Q: What is the target, and where does the antibody sit?

A: It is the J domain of the chaperone DnaJ from Vesicomyosocius okutanii. The antibody Fv is modelled against two helices and the loop between them.

Q: Here is the target sequence: DFYEILGIAKNTDVKQIKKAYKRLAMKHHPDRVKDNKELAEKKFKEIQKAYAILSDTQKRQAYDQFG

And here is the starting Fv: VH: EVQLVQSGAEVKKPGSSVKVSCKASGYRFLFYAISWVRQAPGQGLEWMGEIYTVSDTAYYAQKFQGRVTITADESTSTAYMELSSLRSEDTAVYYCARADQYSGLLAYWGQGTLVTVSS VL: NFMLTQPHSVSESPGKTVTISCTRSSGSISDYYVQWYQQRPGSAPTTVIYRDNKRPSGVPDRFSGSIDSSSNSASLTISGLKTEDEADYYCQSHDSSLKASVFGGGTKLTVL

Predicted structure:
Amino acid sequence: DFYEILGIAKNTDVKQIKKAYKRLAMKHHPDRVKDNKELAEKKFKEIQKAYAILSDTQKRQAYDQFG
Amino acid sequence: EVQLVQSGAEVKKPGSSVKVSCKASGYRFLFYAISWVRQAPGQGLEWMGEIYTVSDTAYYAQKFQGRVTITADESTSTAYMELSSLRSEDTAVYYCARADQYSGLLAYWGQGTLVTVSS
Amino acid sequence: NFMLTQPHSVSESPGKTVTISCTRSSGSISDYYVQWYQQRPGSAPTTVIYRDNKRPSGVPDRFSGSIDSSSNSASLTISGLKTEDEADYYCQSHDSSLKASVFGGGTKLTVL
Repeated sequence: DFYEILGIAKNTDVKQIKKAYKRLAMKHHPDRVKDNKELAEKKFKEIQKAYAILSDTQKRQAYDQFG
Repeated sequence: EVQLVQSGAEVKKPGSSVKVSCKASGYRFLFYAISWVRQAPGQGLEWMGEIYTVSDTAYYAQKFQGRVTITADESTSTAYMELSSLRSEDTAVYYCARADQYSGLLAYWGQGTLVTVSS
Repeated sequence: NFMLTQPHSVSESPGKTVTISCTRSSGSISDYYVQWYQQRPGSAPTTVIYRDNKRPSGVPDRFSGSIDSSSNSASLTISGLKTEDEADYYCQSHDSSLKASVFGGGTKLTVL
């Protein structure tokens, strides 16, 4: 669940979605997770995918319908 | 398509500074770092540093620490590299490249900016 | 920080195989990915191998990469050597714990 990955509510506006993305990307950045870079990279890509979908109005609407 | 377009060539005097821009397009600017790599005539590639655009945090090769400043402007999707206290040995082509933060892969490169330092 | 050491030059005949080494001075080569770039005069580098042994689309399968932990080195191998392979080749590794990327010194490949 992309909302769960970003730690935000389903009604969160785009400005706050970007803020959540930046906070999580910094937290899961490789510099902070030195011992398991494959897992860190996977989590970082999941955060990026969630942001890419939820920050685009049309993609967010499609995700909410089938999601 | 991913593009990195750099500012034009510059001729500088010793002791001055240069600031090269790198405008990114075709991808989400905050998803990748921007690295700066230089190449003096007839020499190899030399990594200068990079900026993690998501955190606005730059890291520098030890050789350039104190002389280089790397910044980014999210609103224009543009990264900048400023090198101060220029010397003749700083004559080089300066590249920006989009960096994968985990592997360090530099998959996309700007066209290069020639900086000539001469008296 | 660390260094990546490459031979200055290598040469070999068309159709033969050449291997270019990339030896890491400190720390383990196998802990971080190694990339290989090809550069021709007047052009920006292009990727021929990434993440140790993967080829980007468009790079022929005669290019391969490998890691040898016992010698602390990476290798780029080009089989079926063609004259168009004549170029400079650089290895590169990014050590995320040091927050630094390093290029090897480069290897001029001559195809004779």

How should I read the results?

A: All structures and changes in binding are predictions, not measurements. Antibody residues are marked HC for heavy chain or LC for light chain, and numbering is sequential along each chain. Each variant is compared with the baseline, the best design so far.

Q: What happens with HC F31L and HC Y52H?

A: HC F31 rests against target Y21, Q48, Y51 and A52, and HC Y52 against target H29. Predicted binding is reduced, and no reliable pose emerges. Both side chains shrink, which probably costs packing, though either could be responsible.

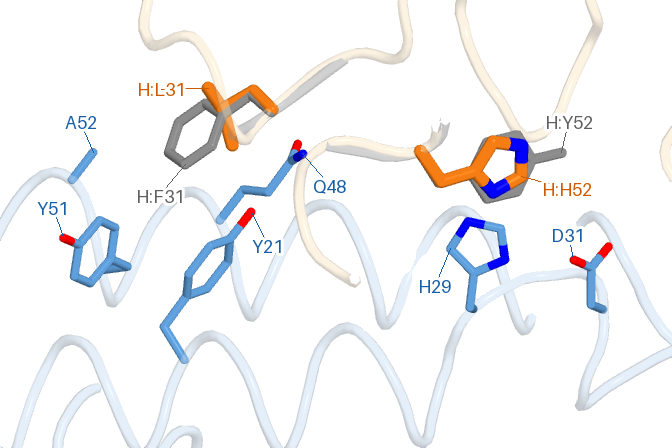
HC F31L and HC Y52H on the baseline pose near target Y21, H29 and Y51, with old side chains gray, new ones orange and target residues blue. Dashes in these pictures mark polar contacts in a single prediction; the description keeps to bonds found in a majority of the models.

Q: What about HC S55K with HC Y102F?

A: HC S55 touches target M26. HC Y102 lies against target P30, A40, E41 and F44, and hydrogen-bonds to the backbone of target H28 and A40. This variant is a poorer predicted binder. Its placement is uncertain, so contacts cannot explain the loss.

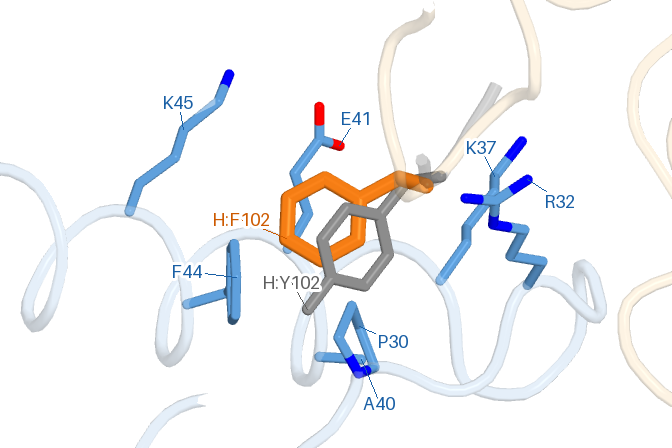
HC Y102F beside target P30, A40, E41 and F44.

Q: And HC F31S with LC D31Y?

A: HC F31 covers the helical patch around target Y51, while LC D31 has no steady contact. The pair is predicted to bind far worse, with no dependable pose. Small, polar serine probably cannot cover the surface that the ring does.

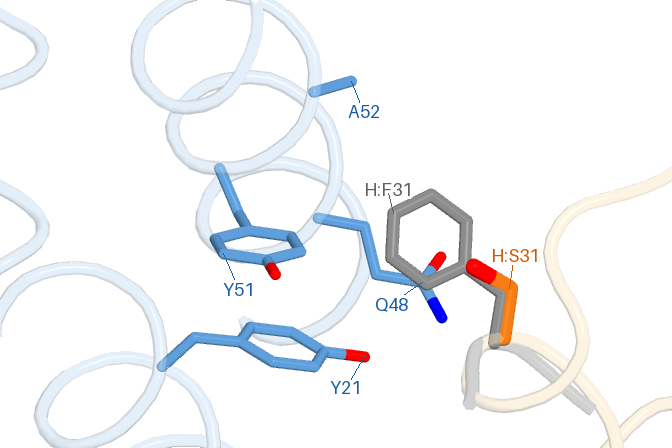
HC F31S on the baseline pose, with target Y21, Q48, Y51 and A52.

Q: How do HC V54D and HC Y102K fare?

A: HC V54 meets target Y21 and K22, and HC Y102 sits by target P30 and F44. Predicted binding is greatly reduced, and the arrangement is unresolved. Both replacements put charge at packing positions, where shedding water is likely costly.

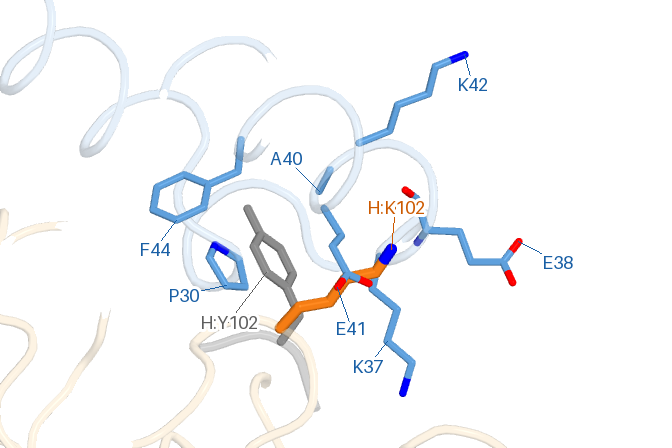
HC Y102K on the baseline pose, with target P30, E41 and F44.

Q: What of HC Q101T with LC K99A?

A: HC Q101 hydrogen-bonds to target H29 and packs against it and F44; LC K99 touches target D31. The result is a much poorer predicted binder that cannot be placed reliably. The shorter side chains may fail to reach those partners.

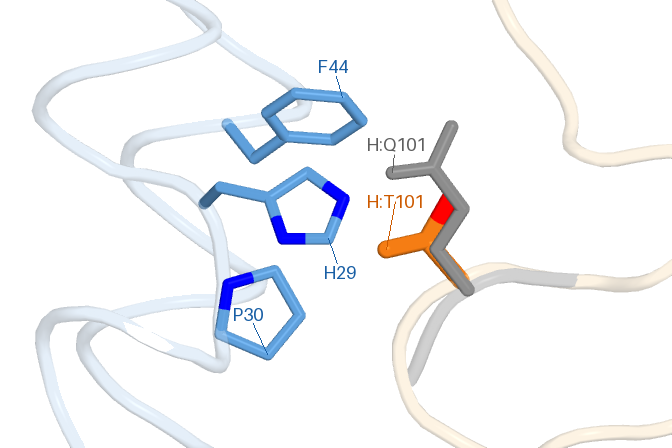
HC Q101T on the baseline pose, with target H29, P30 and F44.

Q: And HC Y52N with LC S96M?

A: HC Y52 leans on target H29, while LC S96 only grazes target P30 and D31. This variant is predicted to bind much worse, without a settled pose. Losing the ring against histidine may matter, or methionine may crowd the target loop.

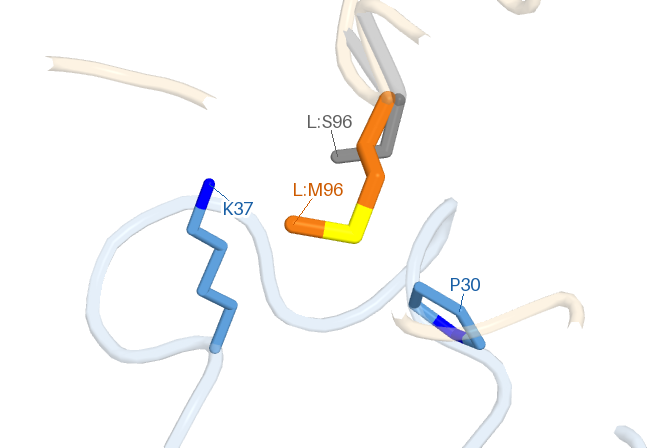
LC S96M on the baseline pose, with target P30 and K37.

Q: What does HC Y102F do alongside LC Y32F?

A: HC Y102 both packs and hydrogen-bonds to the target backbone, while LC Y32 brushes target K37. Predicted binding is improved, and both replacements enter the baseline. HC F102 loses the hydrogen bonds but keeps its packing, and LC F32 still brushes target K37. The rings seem to matter more than the hydroxyls, which also casts suspicion on HC S55K in the earlier pairing.

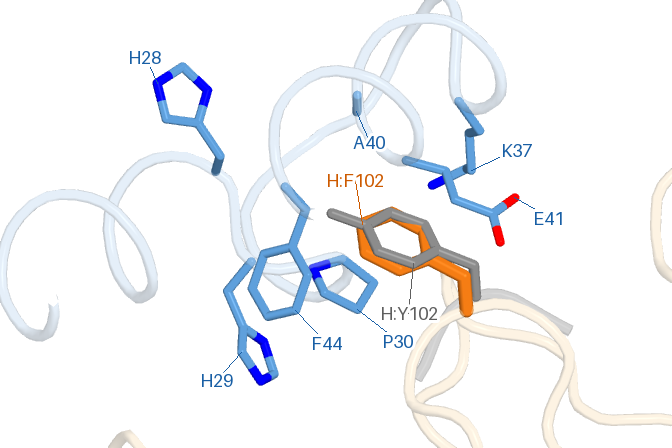
HC Y102F among target H28, P30, A40 and F44.

Q: How about HC Q101L with LC H94Y?

A: HC Q101 hydrogen-bonds to target H29 and touches F44; LC H94 has no steady partner. This is a better predicted binder and becomes the baseline. HC L101 keeps the contact with target F44 and forms a backbone hydrogen bond to target R32, against which LC Y94 now packs. Leucine plausibly suits its aromatic neighbour, and tyrosine offers arginine a broad face, but neither replacement is isolated.

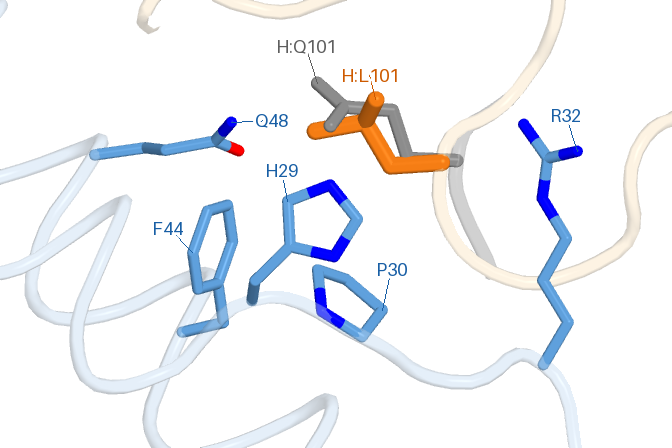
HC Q101L near target H29, R32 and F44.

Q: What comes of HC L30G with LC F32L?

A: The HC L30 backbone hydrogen-bonds to target Y21, and LC F32 now lies against target R32 and V33. Predicted binding is sharply reduced, leaving no trustworthy pose. Glycine may loosen its loop, and leucine may cover the target less well than a ring.

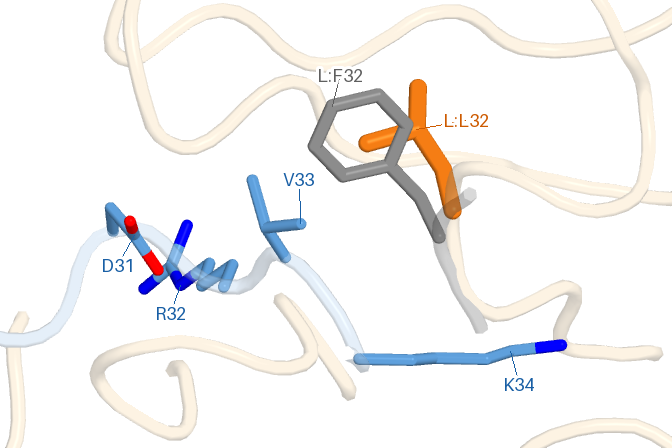
LC F32L on the baseline pose, with target R32 and V33.

Q: And HC E50R with LC Y94L?

A: Both original residues engage target R32, HC E50 through a salt bridge and LC Y94 through packing. The variant is predicted to bind worse. Neither new residue holds a contact, the pose shifts, and HC Y52 and HC D100 lose their hydrogen bonds to target R32. Reversing the charge and removing the ring probably dismantle that arginine's pocket.

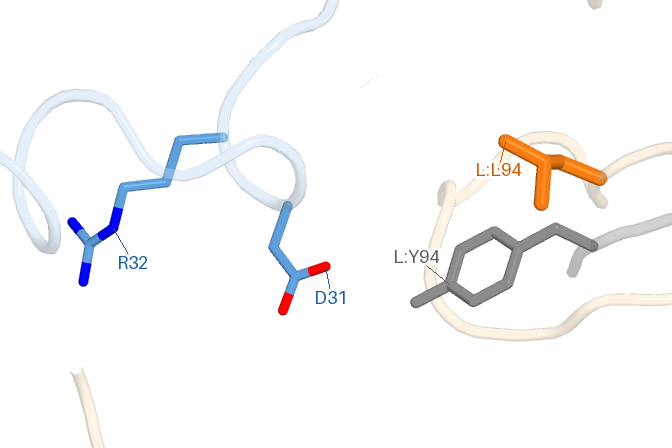
LC Y94L near target D31 and R32.

Q: What about HC F31R with HC Y52W?

A: HC F31 occupies the helical patch, while HC Y52 touches target H29 and hydrogen-bonds to R32. This is a far poorer predicted binder, of uncertain placement. Arginine brings charge to a largely nonpolar surface, and tryptophan adds bulk without tyrosine's hydroxyl; either could hurt.

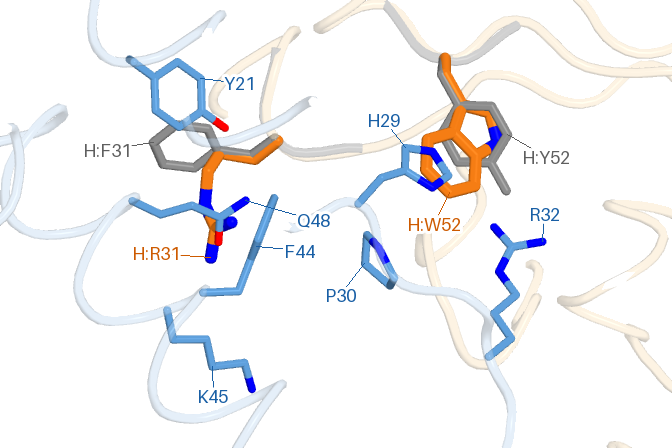
HC F31R and HC Y52W on the baseline pose, with target Y21, H29, R32 and Q48.

Q: How do HC F31I and LC F32V compare?

A: The existing rings cover the helical patch and target R32 and V33, respectively. Predicted binding is reduced. HC I31 retains target Q48, Y51 and A52 but misses Y21, while LC V32 gives up its packing and makes a backbone hydrogen bond to target K34. Being hydrophobic seems insufficient without a ring's reach.

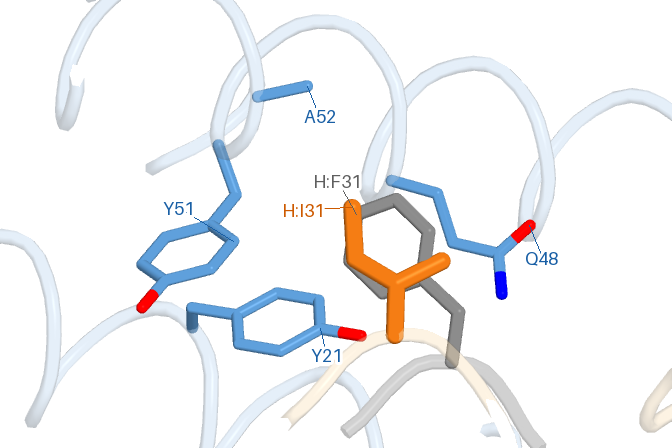
HC F31I with target Y21, Q48, Y51 and A52.

Q: And HC D100N with LC Y94D?

A: HC D100 makes a backbone hydrogen bond to target R32, and LC Y94 flanks the same arginine. The pair is predicted to bind far worse, with no clear pose. Aspartate might seem a natural partner for arginine, but it may not replace the ring's packing, and the charge lost from HC D100 could also matter.

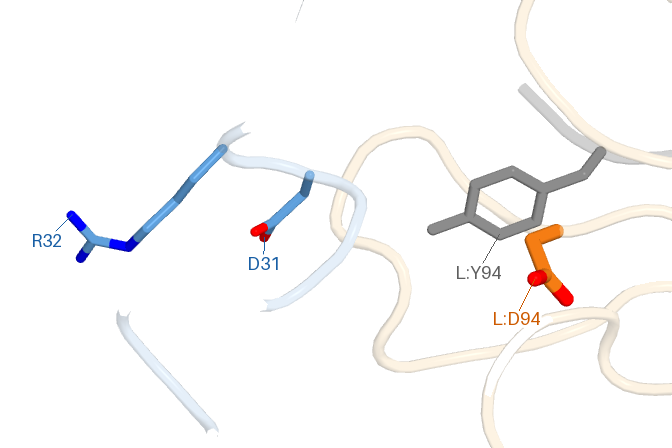
LC Y94D beside target D31 and R32.

Q: What if LC F32L and LC Y94L are combined?

A: Both rings touch target R32, and LC F32 also meets target V33. Predicted binding is greatly reduced, and the geometry is uncertain. With the HC unchanged, this suggests that at least one of these positions needs a flat aromatic face.

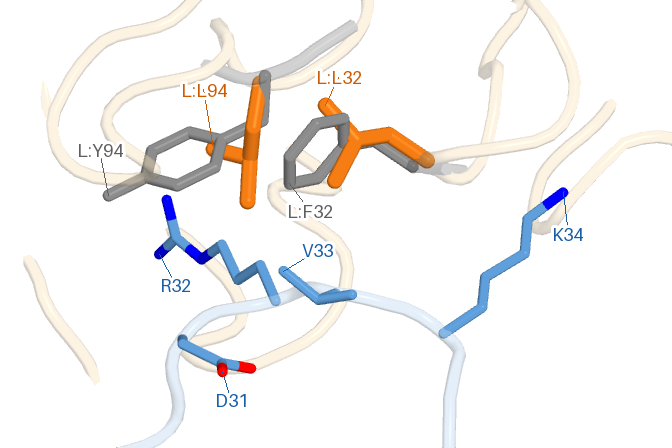
LC F32L and LC Y94L on the baseline pose, with target R32 and V33.

Q: What about HC S55D with LC F32Y?

A: HC S55 contacts target M26, and LC F32 contacts target R32 and V33. The variant is a poorer predicted binder. Those contacts all persist, so they do not explain it. Charge beside methionine, or the restored hydroxyl, may be unfavorable.

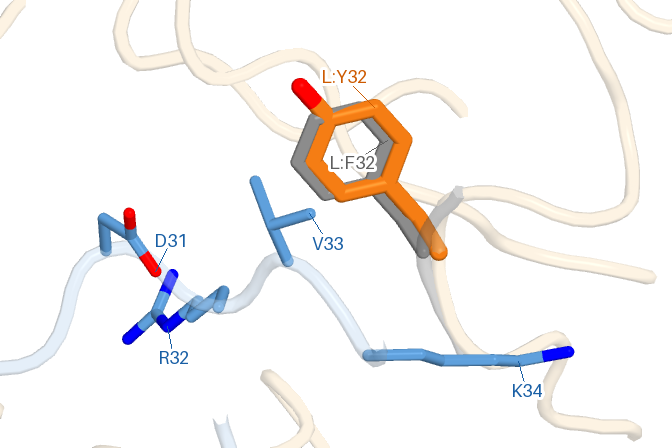
LC F32Y beside target R32 and V33.

Q: And HC R28I with LC D31K?

A: HC R28 packs against target A52 and hydrogen-bonds to its backbone and to target S55. LC D31 shares a backbone-to-backbone hydrogen bond with target K34. This variant is predicted to bind far better and becomes the baseline. HC I28 keeps only the packing, while LC K31 keeps the backbone bond and adds contact with target V33. HC L30 gains packing against target K18 and K22, and HC F31 loses its backbone bond to target Q48. Better packing may outweigh the lost hydrogen bonds, though each replacement's share is unknown.

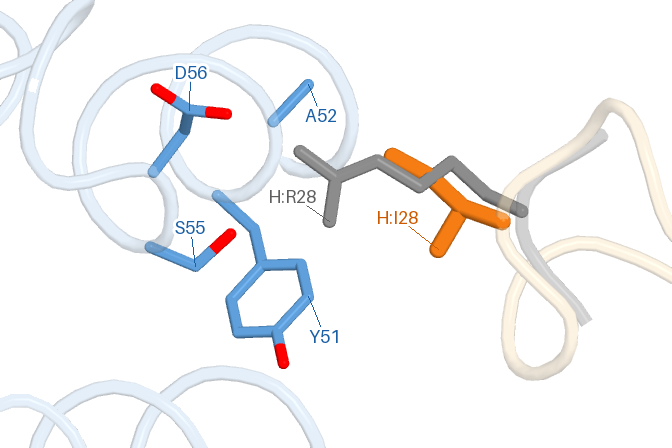
HC R28I near target Y51, A52 and S55.

Q: Which design is best overall?

A: The one carrying HC R28I, HC Q101L, HC Y102F, LC D31K, LC Y32F and LC H94Y, a far better predicted binder than the start. Its sequence is: VH: EVQLVQSGAEVKKPGSSVKVSCKASGYIFLFYAISWVRQAPGQGLEWMGEIYTVSDTAYYAQKFQGRVTITADESTSTAYMELSSLRSEDTAVYYCARADLFSGLLAYWGQGTLVTVSS VL: NFMLTQPHSVSESPGKTVTISCTRSSGSISKFYVQWYQQRPGSAPTTVIYRDNKRPSGVPDRFSGSIDSSSNSASLTISGLKTEDEADYYCQSYDSSLKASVFGGGTKLTVL

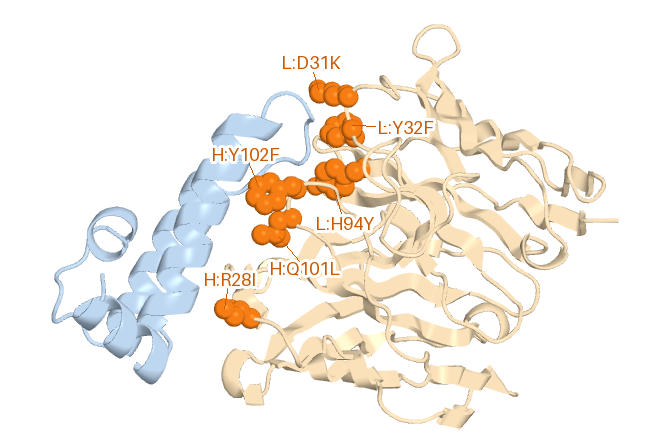
The whole final complex, with the target pale blue, the binder pale orange and side chains that differ from the start as orange spheres.

Q: What does this target want from a binder?

A: On the helices, the predictions favor nonpolar packing: the HC F31 ring against target Y21 and Y51, HC I28 against A52, HC V54 against Y21 and K22, and HC L101 and HC F102 against F44. In the loop, they favor surrounding target R32 with acidic HC E50 and the rings of HC Y52, LC F32 and LC Y94, while LC K31 meets target V33. Salt bridges link HC E74 to target K18 and K22, LC R51 to target E41, and LC D52 to target K34.

They disfavor shrinking those rings, reversing the charge of HC E50, or putting charge at HC positions 31, 54, 55 and 102. Because the replacements come in pairs, each single-position preference remains an inference.